Refining a minibinder against FliL

The target is FliL, a flagellar protein from Glaciecola sp. Its binding site combines a surface of strands, including the stretch from lysine to tyrosine near the end of the chain, with a neighbouring helix.

Target sequence: MELSMRLLFISLCTCLCLFHANPSLAEDEPAPVGYLSLDPEIVTNYVTGNSSRIGFLRIAIELMVSDLAMIPEAEHHLPLMRAVIIDVIGKKDEAQIKSLTGREALRLDILKELRMALKSELGEDVIKDLFFTKYLYNT

Starting binder, 67 residues: LEALLRIIKFYANDGSREFLAEFLRRVLRFPPDKSEERKEELIRRVEEVLEDPEDIEEVKRIIEEEF

Predicted starting complex, target first:
Amino acid sequence: MELSMRLLFISLCTCLCLFHANPSLAEDEPAPVGYLSLDPEIVTNYVTGNSSRIGFLRIAIELMVSDLAMIPEAEHHLPLMRAVIIDVIGKKDEAQIKSLTGREALRLDILKELRMALKSELGEDVIKDLFFTKYLYNT
Amino acid sequence: LEALLRIIKFYANDGSREFLAEFLRRVLRFPPDKSEERKEELIRRVEEVLEDPEDIEEVKRIIEEEF
Repeated sequence: MELSMRLLFISLCTCLCLFHANPSLAEDEPAPVGYLSLDPEIVTNYVTGNSSRIGFLRIAIELMVSDLAMIPEAEHHLPLMRAVIIDVIGKKDEAQIKSLTGREALRLDILKELRMALKSELGEDVIKDLFFTKYLYNT
Repeated sequence: LEALLRIIKFYANDGSREFLAEFLRRVLRFPPDKSEERKEELIRRVEEVLEDPEDIEEVKRIIEEEF
């Protein structure tokens, strides 16, 4: 009985400590974001599951840039960003490209790699988010 | 502006309303100006871009929630 009471008390104290971890840093109102379209569309190959056929993936991407004033700097690096995107896509197989979960994973991988590349080039985080506006594949 | 509408159209047509809601909440947190004029303009543009009434209603609900 007393061991059970002590265990319950310790558990209750642990929960209270978790409540002291507030849900987040206070969110300041951010600078106005801007959107950068990666034009023209990116077209690249993927190998089908049959391995004897070449598939094509056509994507259009919009980047949410954390500061509208940074759009010209990000735009200056379009060739770098396109190369990074093609490289990430080249590591995916057909099943990943054609599935909804694989597409989301691809989006997140591209976002991660682009953020790293531009942070290395510009010294700061420029890209806040990435969204597909076209995602077409043929057989 | 136009980019936002293209993104909304893509996720609505994809049938992934779960992603649509997540996307809209993320984007709407960042525009600093949440005036009634901006909200009405966005809703009007969404109605022009989307054709499915269920998608339109879902997007309007999220916009009202975030504004």

The strands supply target residues Tyr35, Ser37, Glu62, Met64 and Lys128 through Tyr135. The helix supplies Leu100, Arg103, Glu104 and Arg107, and Val33 lies in a loop. The binder meets this surface with its first two helices. Every structure and outcome here is a prediction, and none rests on a binding measurement. Each candidate is made from the best design so far and compared with it, and swaps always refer to binder residues.

The first candidate, Leu4Gln, ranks higher. Leu4, in the first helix, has no lasting contact with the target, whereas glutamine rests against the target's Tyr35. A polar side chain that can lie along an aromatic ring may suit this position better than leucine. Gln4 is carried forward.

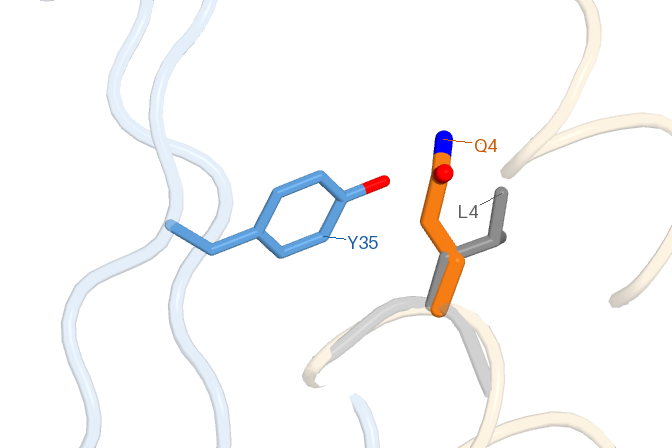
Leu4Gln beside target Tyr35, with the old side chain in gray, the new one in orange and target residues in blue. Throughout, dashed lines are the polar contacts of just the one model drawn; only those that persist from model to model count as bonds in the text.

With Ser16Phe, the modelled interaction gets much weaker. Ser16 sits in the loop between the helices and only grazes target Leu100. Phenylalanine might seem a natural partner for leucine, but the variant cannot be placed reliably on the target. The ring may be too bulky for this turn.

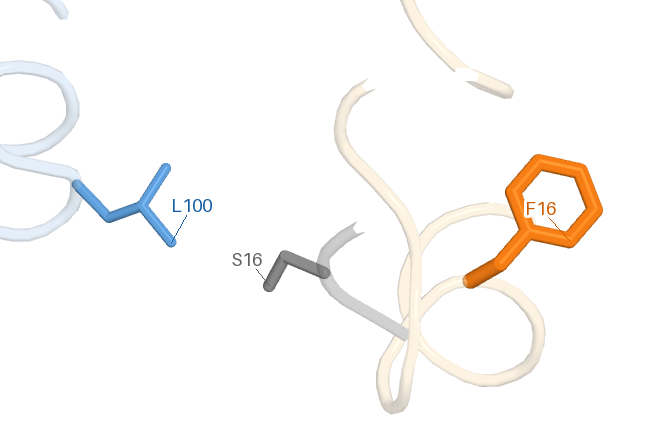
Ser16Phe, overlaid on the earlier pose, near target Leu100.

Arg6Glu+Ile7Trp+Phe10Met ranks far lower. In the first helix, Arg6 forms a hydrogen bond with target Ser37 and a salt bridge with Glu62, Ile7 nestles against Tyr35, Glu62 and Phe131, and Phe10 lies against Arg103 and Phe132 through Tyr135. No dependable binding arrangement remains. An acid facing Glu62, a much larger residue at 7 and the lost ring at 10 could each contribute.

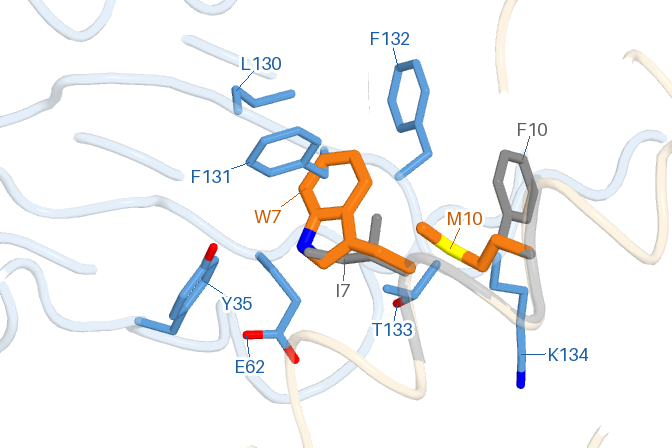
Phe10Met and Ile7Trp, overlaid on the earlier pose, with target Tyr35, Glu62 and Leu130 through Lys134.

Phe10Gly on its own also ranks far lower. Glycine has no side chain to cover the target surface between Arg103 and Tyr135, and it tends to destabilize helices. The binder's placement becomes uncertain, which suggests that the Phe10 ring is an anchor.

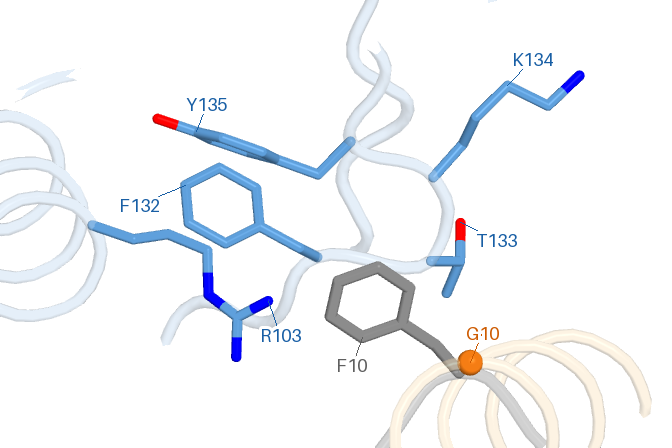
Phe10Gly, overlaid on the earlier pose, with target Arg103 and Phe132 through Tyr135.

Phe10Val+Asp14Thr+Arg26Tyr greatly weakens the modelled interaction. Valine is much smaller than the ring it replaces. The other swaps remove the charges behind the salt bridges from Asp14 to target Arg103 and from Arg26, in the second helix, to target Asp129. No clear pose emerges, and the blame cannot be divided.

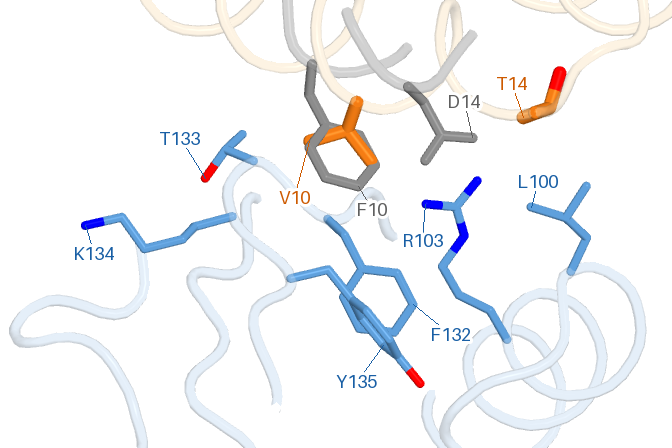
Phe10Val and Asp14Thr with target Leu100, Arg103 and Phe132 through Tyr135.

The candidate Tyr11Phe+Asp14Tyr+Val27Tyr ranks lower. Binder Tyr11 touches target Phe131 and makes a hydrogen bond to the backbone of Phe132, for which phenylalanine lacks the hydroxyl. Tyr14 gives up the charge paired with Arg103, and Tyr27 puts a large ring where valine meets Phe131. Any of these might explain why the pose is now uncertain.

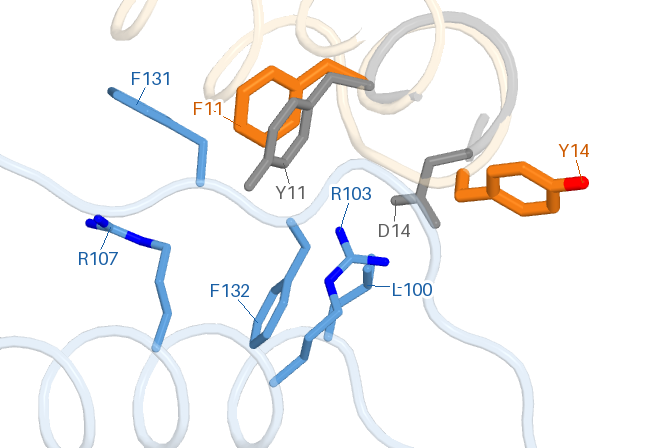
Tyr11Phe and Asp14Tyr with target Leu100, Arg103, Arg107, Phe131 and Phe132.

For Ala3Pro+Asp14Glu+Phe23Ala, the modelled interaction gets stronger. Proline, often well tolerated in a helix's first turn, keeps the contact with target Tyr35, and the longer Glu14 keeps the salt bridge to Arg103. Ala23 only brushes Phe131, where phenylalanine leaned on both Phe131 and Arg107. Binder Arg29 takes over from Phe30 beside target Val33 and Lys128, and Arg6 leaves Thr133. These contacts do not clearly explain the gain, and all three swaps go forward together.

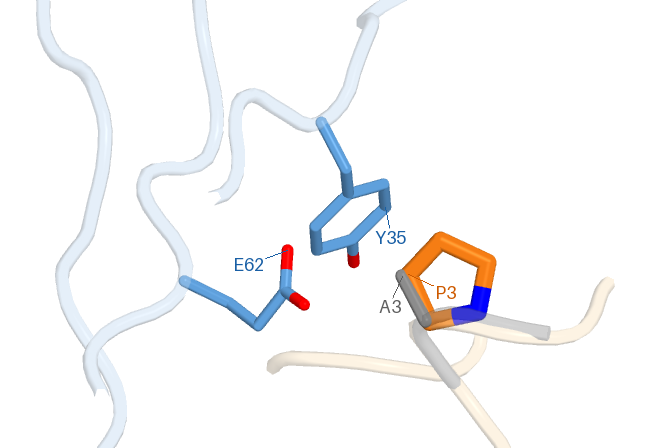
Ala3Pro with target Tyr35 and Glu62.

Arg6His+Phe10Leu+Glu14His falls far lower in the ranking. Histidine is short and mostly uncharged, so it is a poor substitute in the salt bridges to target Glu62 and Arg103, while leucine lacks the flat face of Phe10. The variant has no trustworthy placement, perhaps because so much of the first helix's grip changes at once.

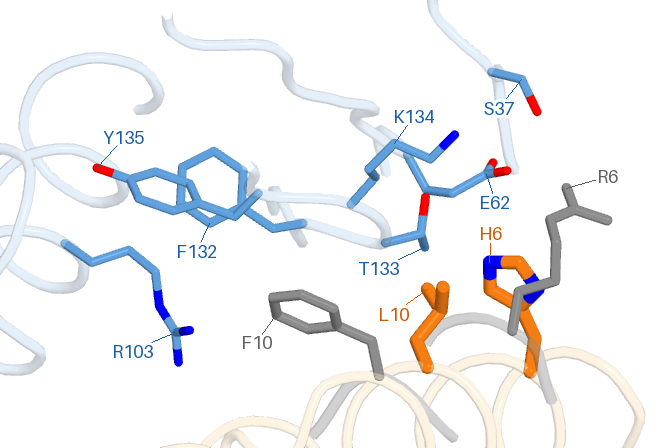
Phe10Leu and Arg6His, overlaid on the earlier pose, with target Ser37, Glu62, Arg103 and Phe132 through Tyr135.

Pro3Ser ranks lower. Serine still touches target Tyr35 and even adds a hydrogen bond to Glu62. An exposed hydrogen bond competes with water and may be worth little, while proline's rigid, nonpolar ring may sit better against the tyrosine. Pro3 stays.

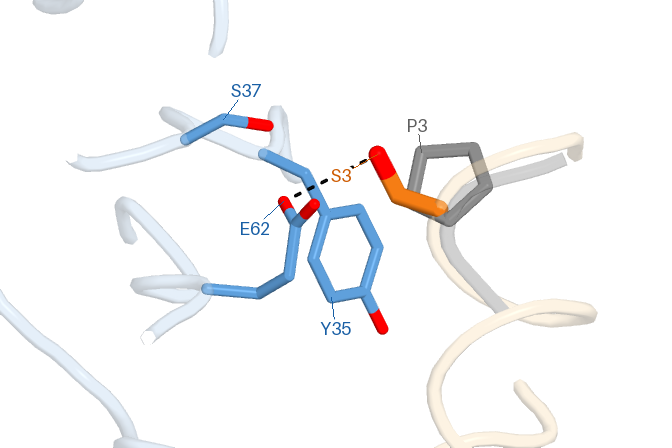
Pro3Ser with target Tyr35, Ser37 and Glu62.

After Ile7Ser, the modelled interaction is much weaker. Isoleucine fills the space among target Tyr35, Glu62 and Phe131, and with small, polar serine there the binder finds no settled position. The spot appears to need a nonpolar side chain, and the earlier Trp7 combination gives no support for a much larger one.

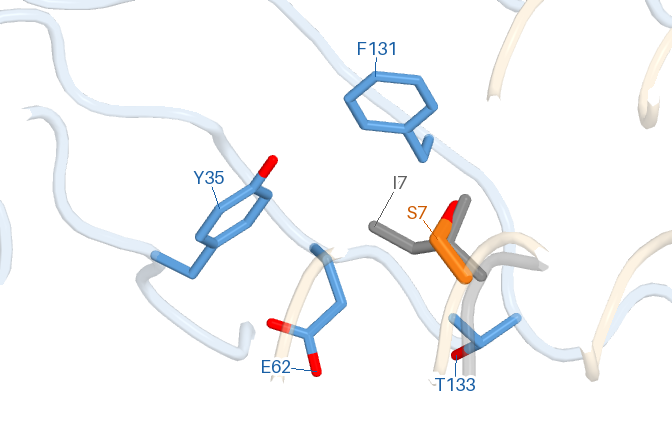
Ile7Ser, overlaid on the earlier pose, with target Tyr35, Glu62, Phe131 and Thr133.

Glu14Gln+Val27Ala+Arg29Thr leaves the ranking about level. Gln14 trades the Arg103 salt bridge for a hydrogen bond to the backbone of target Tyr135. Ala27 still meets Phe131, and its backbone bonds to Tyr35. Thr29 drops the Val33 contact but removes a positive charge near Lys128. Binder Gln4 and Ile7 lose touch with Tyr35, and Ile7 with Glu62, while Arg6 regains Thr133. Gains and losses seem to cancel, and the swaps are not kept.

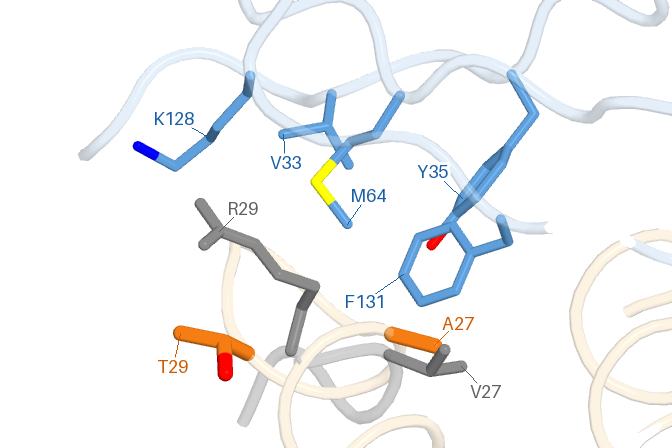
Val27Ala and Arg29Thr with target Val33, Tyr35, Met64, Lys128 and Phe131.

Phe10Met+Phe19Arg+Arg26Leu ranks much lower. Besides removing the ring at 10 and the salt bridge to target Asp129, it puts a charge in the second helix where Phe19 lies against target Leu100 and Glu104. The resulting pose is unreliable. No single swap can be blamed, though every candidate lacking Phe10 has fared badly.

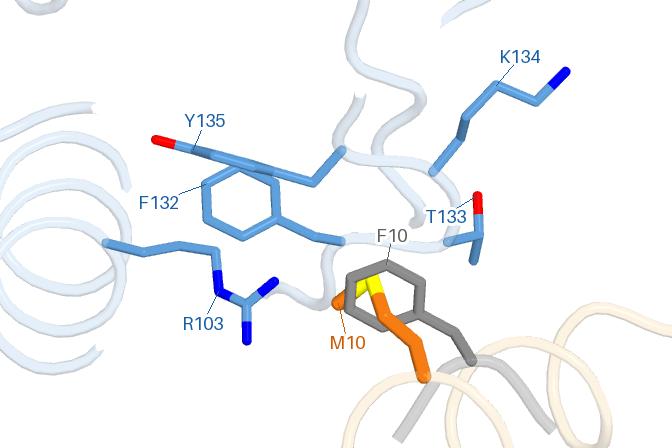
Phe10Met with target Arg103 and Phe132 through Tyr135.

Arg26Pro strengthens the modelled interaction. Arg26 pairs with target Asp129 but also sits near the like-charged Arg107. Proline gives up both the attraction and the repulsion while still touching Phe131. Elsewhere, binder Tyr11 regains its hydrogen bond to Phe132, Arg6 reaches Thr133, Ser16 meets Leu100, and Arg29 leaves Val33 and Lys128. Proline usually distorts a helix, so the gain may come from a reseating of the binder. Pro26 is carried forward.

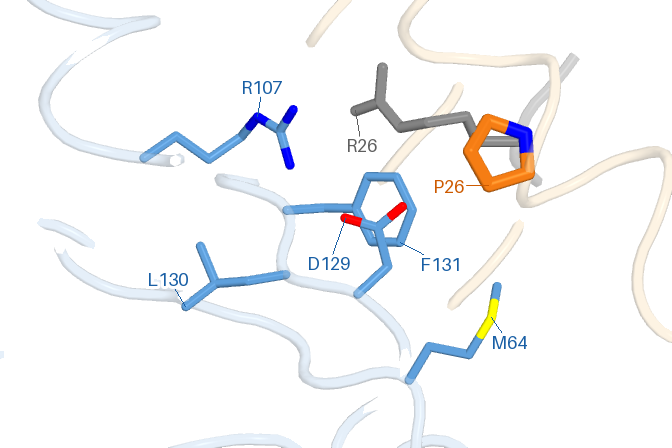
Arg26Pro with target Met64, Arg107, Asp129, Leu130 and Phe131.

With Glu22Ser+Pro26Arg+Phe30Asn, the design ranks far higher. Position 22 has no lasting target contact before or after. Arg26 returns near Arg107, restoring the Asp129 salt bridge and lying against Phe131. In the loop after the second helix, Asn30 keeps phenylalanine's contacts with target Val33 and Met64 and turns a simple contact with Lys128 into a hydrogen bond. Glu14 also settles against Arg103, while Ser16 leaves Leu100. A polar residue plausibly suits the lysine, but no swap is tested alone. All three are kept.

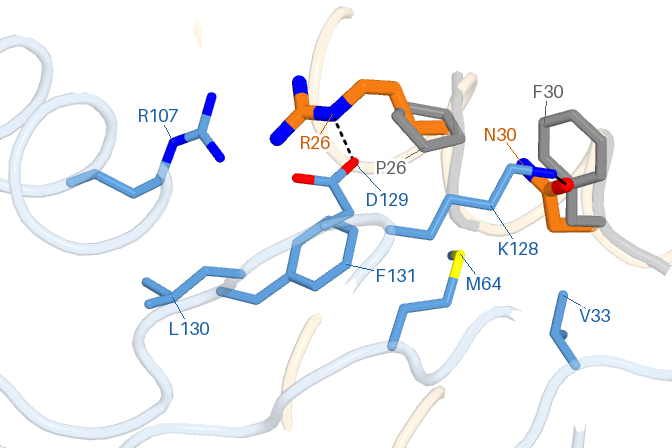
Phe30Asn and Pro26Arg with target Val33, Met64, Arg107 and Lys128 through Phe131.

Arg26Leu makes the modelled interaction far weaker. Leucine keeps the contact with target Phe131 but loses Asp129. Binder Tyr11 also loses its hydrogen bond, Glu14 its snug fit against Arg103, and Val27 its contact with Phe131. Since proline did well without the salt bridge in an earlier design, the cost may depend on the surrounding residues and on how the whole binder sits.

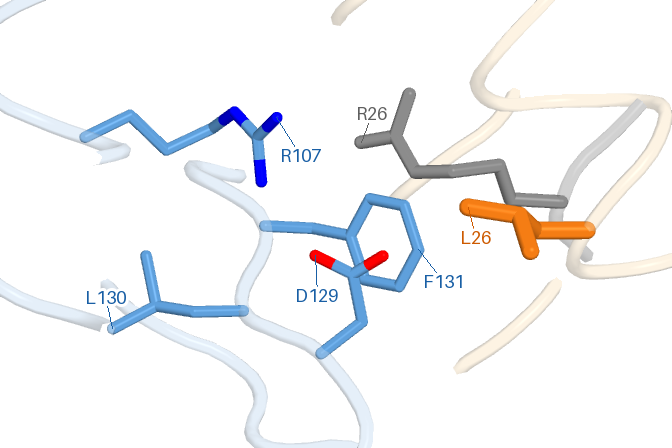
Arg26Leu with target Arg107, Asp129, Leu130 and Phe131.

Tyr11Trp ranks far lower. Tyrosine rests on target Phe131 and bonds to the Phe132 backbone, whereas tryptophan only skims Glu104, Arg107, Phe131 and Phe132. Binder Arg6 also loses its hydrogen bond to Ser37. The larger ring probably fits poorly, and like the earlier Phe11 it has no hydroxyl to offer.

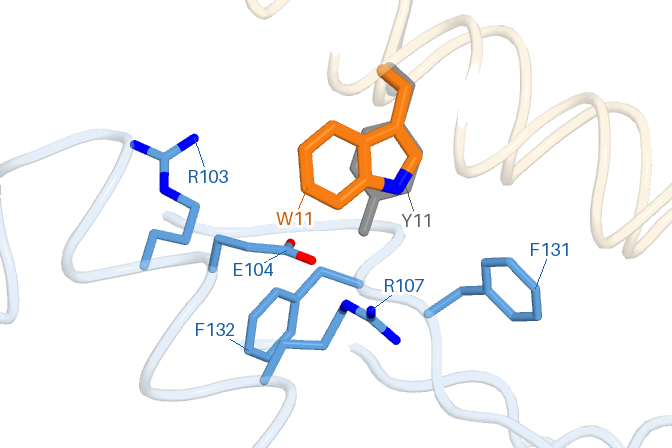
Tyr11Trp with target Arg103, Glu104, Arg107, Phe131 and Phe132.

The best design overall carries Ala3Pro+Leu4Gln+Asp14Glu+Glu22Ser+Phe23Ala+Phe30Asn. It ranks far higher than the starting binder, and its interface is predicted with confidence.

Final sequence: LEPQLRIIKFYANEGSREFLASALRRVLRNPPDKSEERKEELIRRVEEVLEDPEDIEEVKRIIEEEF

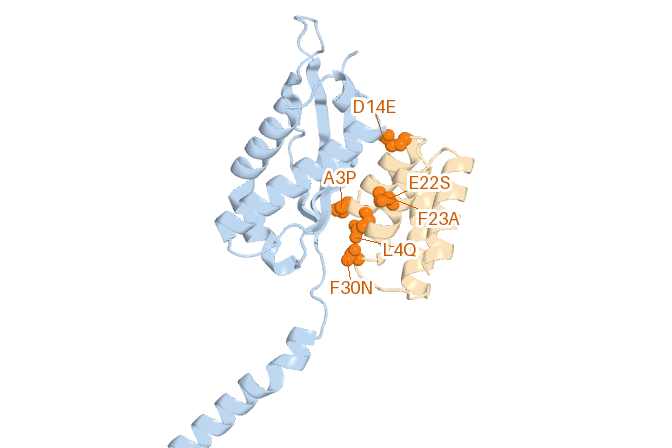
The whole final complex, with the target in pale blue, the binder in pale orange and side chains that differ from the start as orange spheres.

The predictions favor a binder whose first helix carries the interface: phenylalanine at 10 against target Arg103 and Phe132 through Tyr135, isoleucine at 7 between Tyr35 and Phe131, and tyrosine at 11 bonding to the Phe132 backbone. Proline at 3 and glutamine at 4 suit target Tyr35. Around this core, binder Arg6, Glu14 and Arg26 pair with target Glu62, Arg103 and Asp129, although the last two pairings are not needed in every design. Small nonpolar residues at 23 and 27 cover Phe131, Phe19 meets Leu100, and Asn30 bonds to Lys128, with none of these tested alone. The predictions argue against losing the ring at 10, a small polar residue at 7, serine at 3, tryptophan at 11, phenylalanine at 16 and leucine at 26.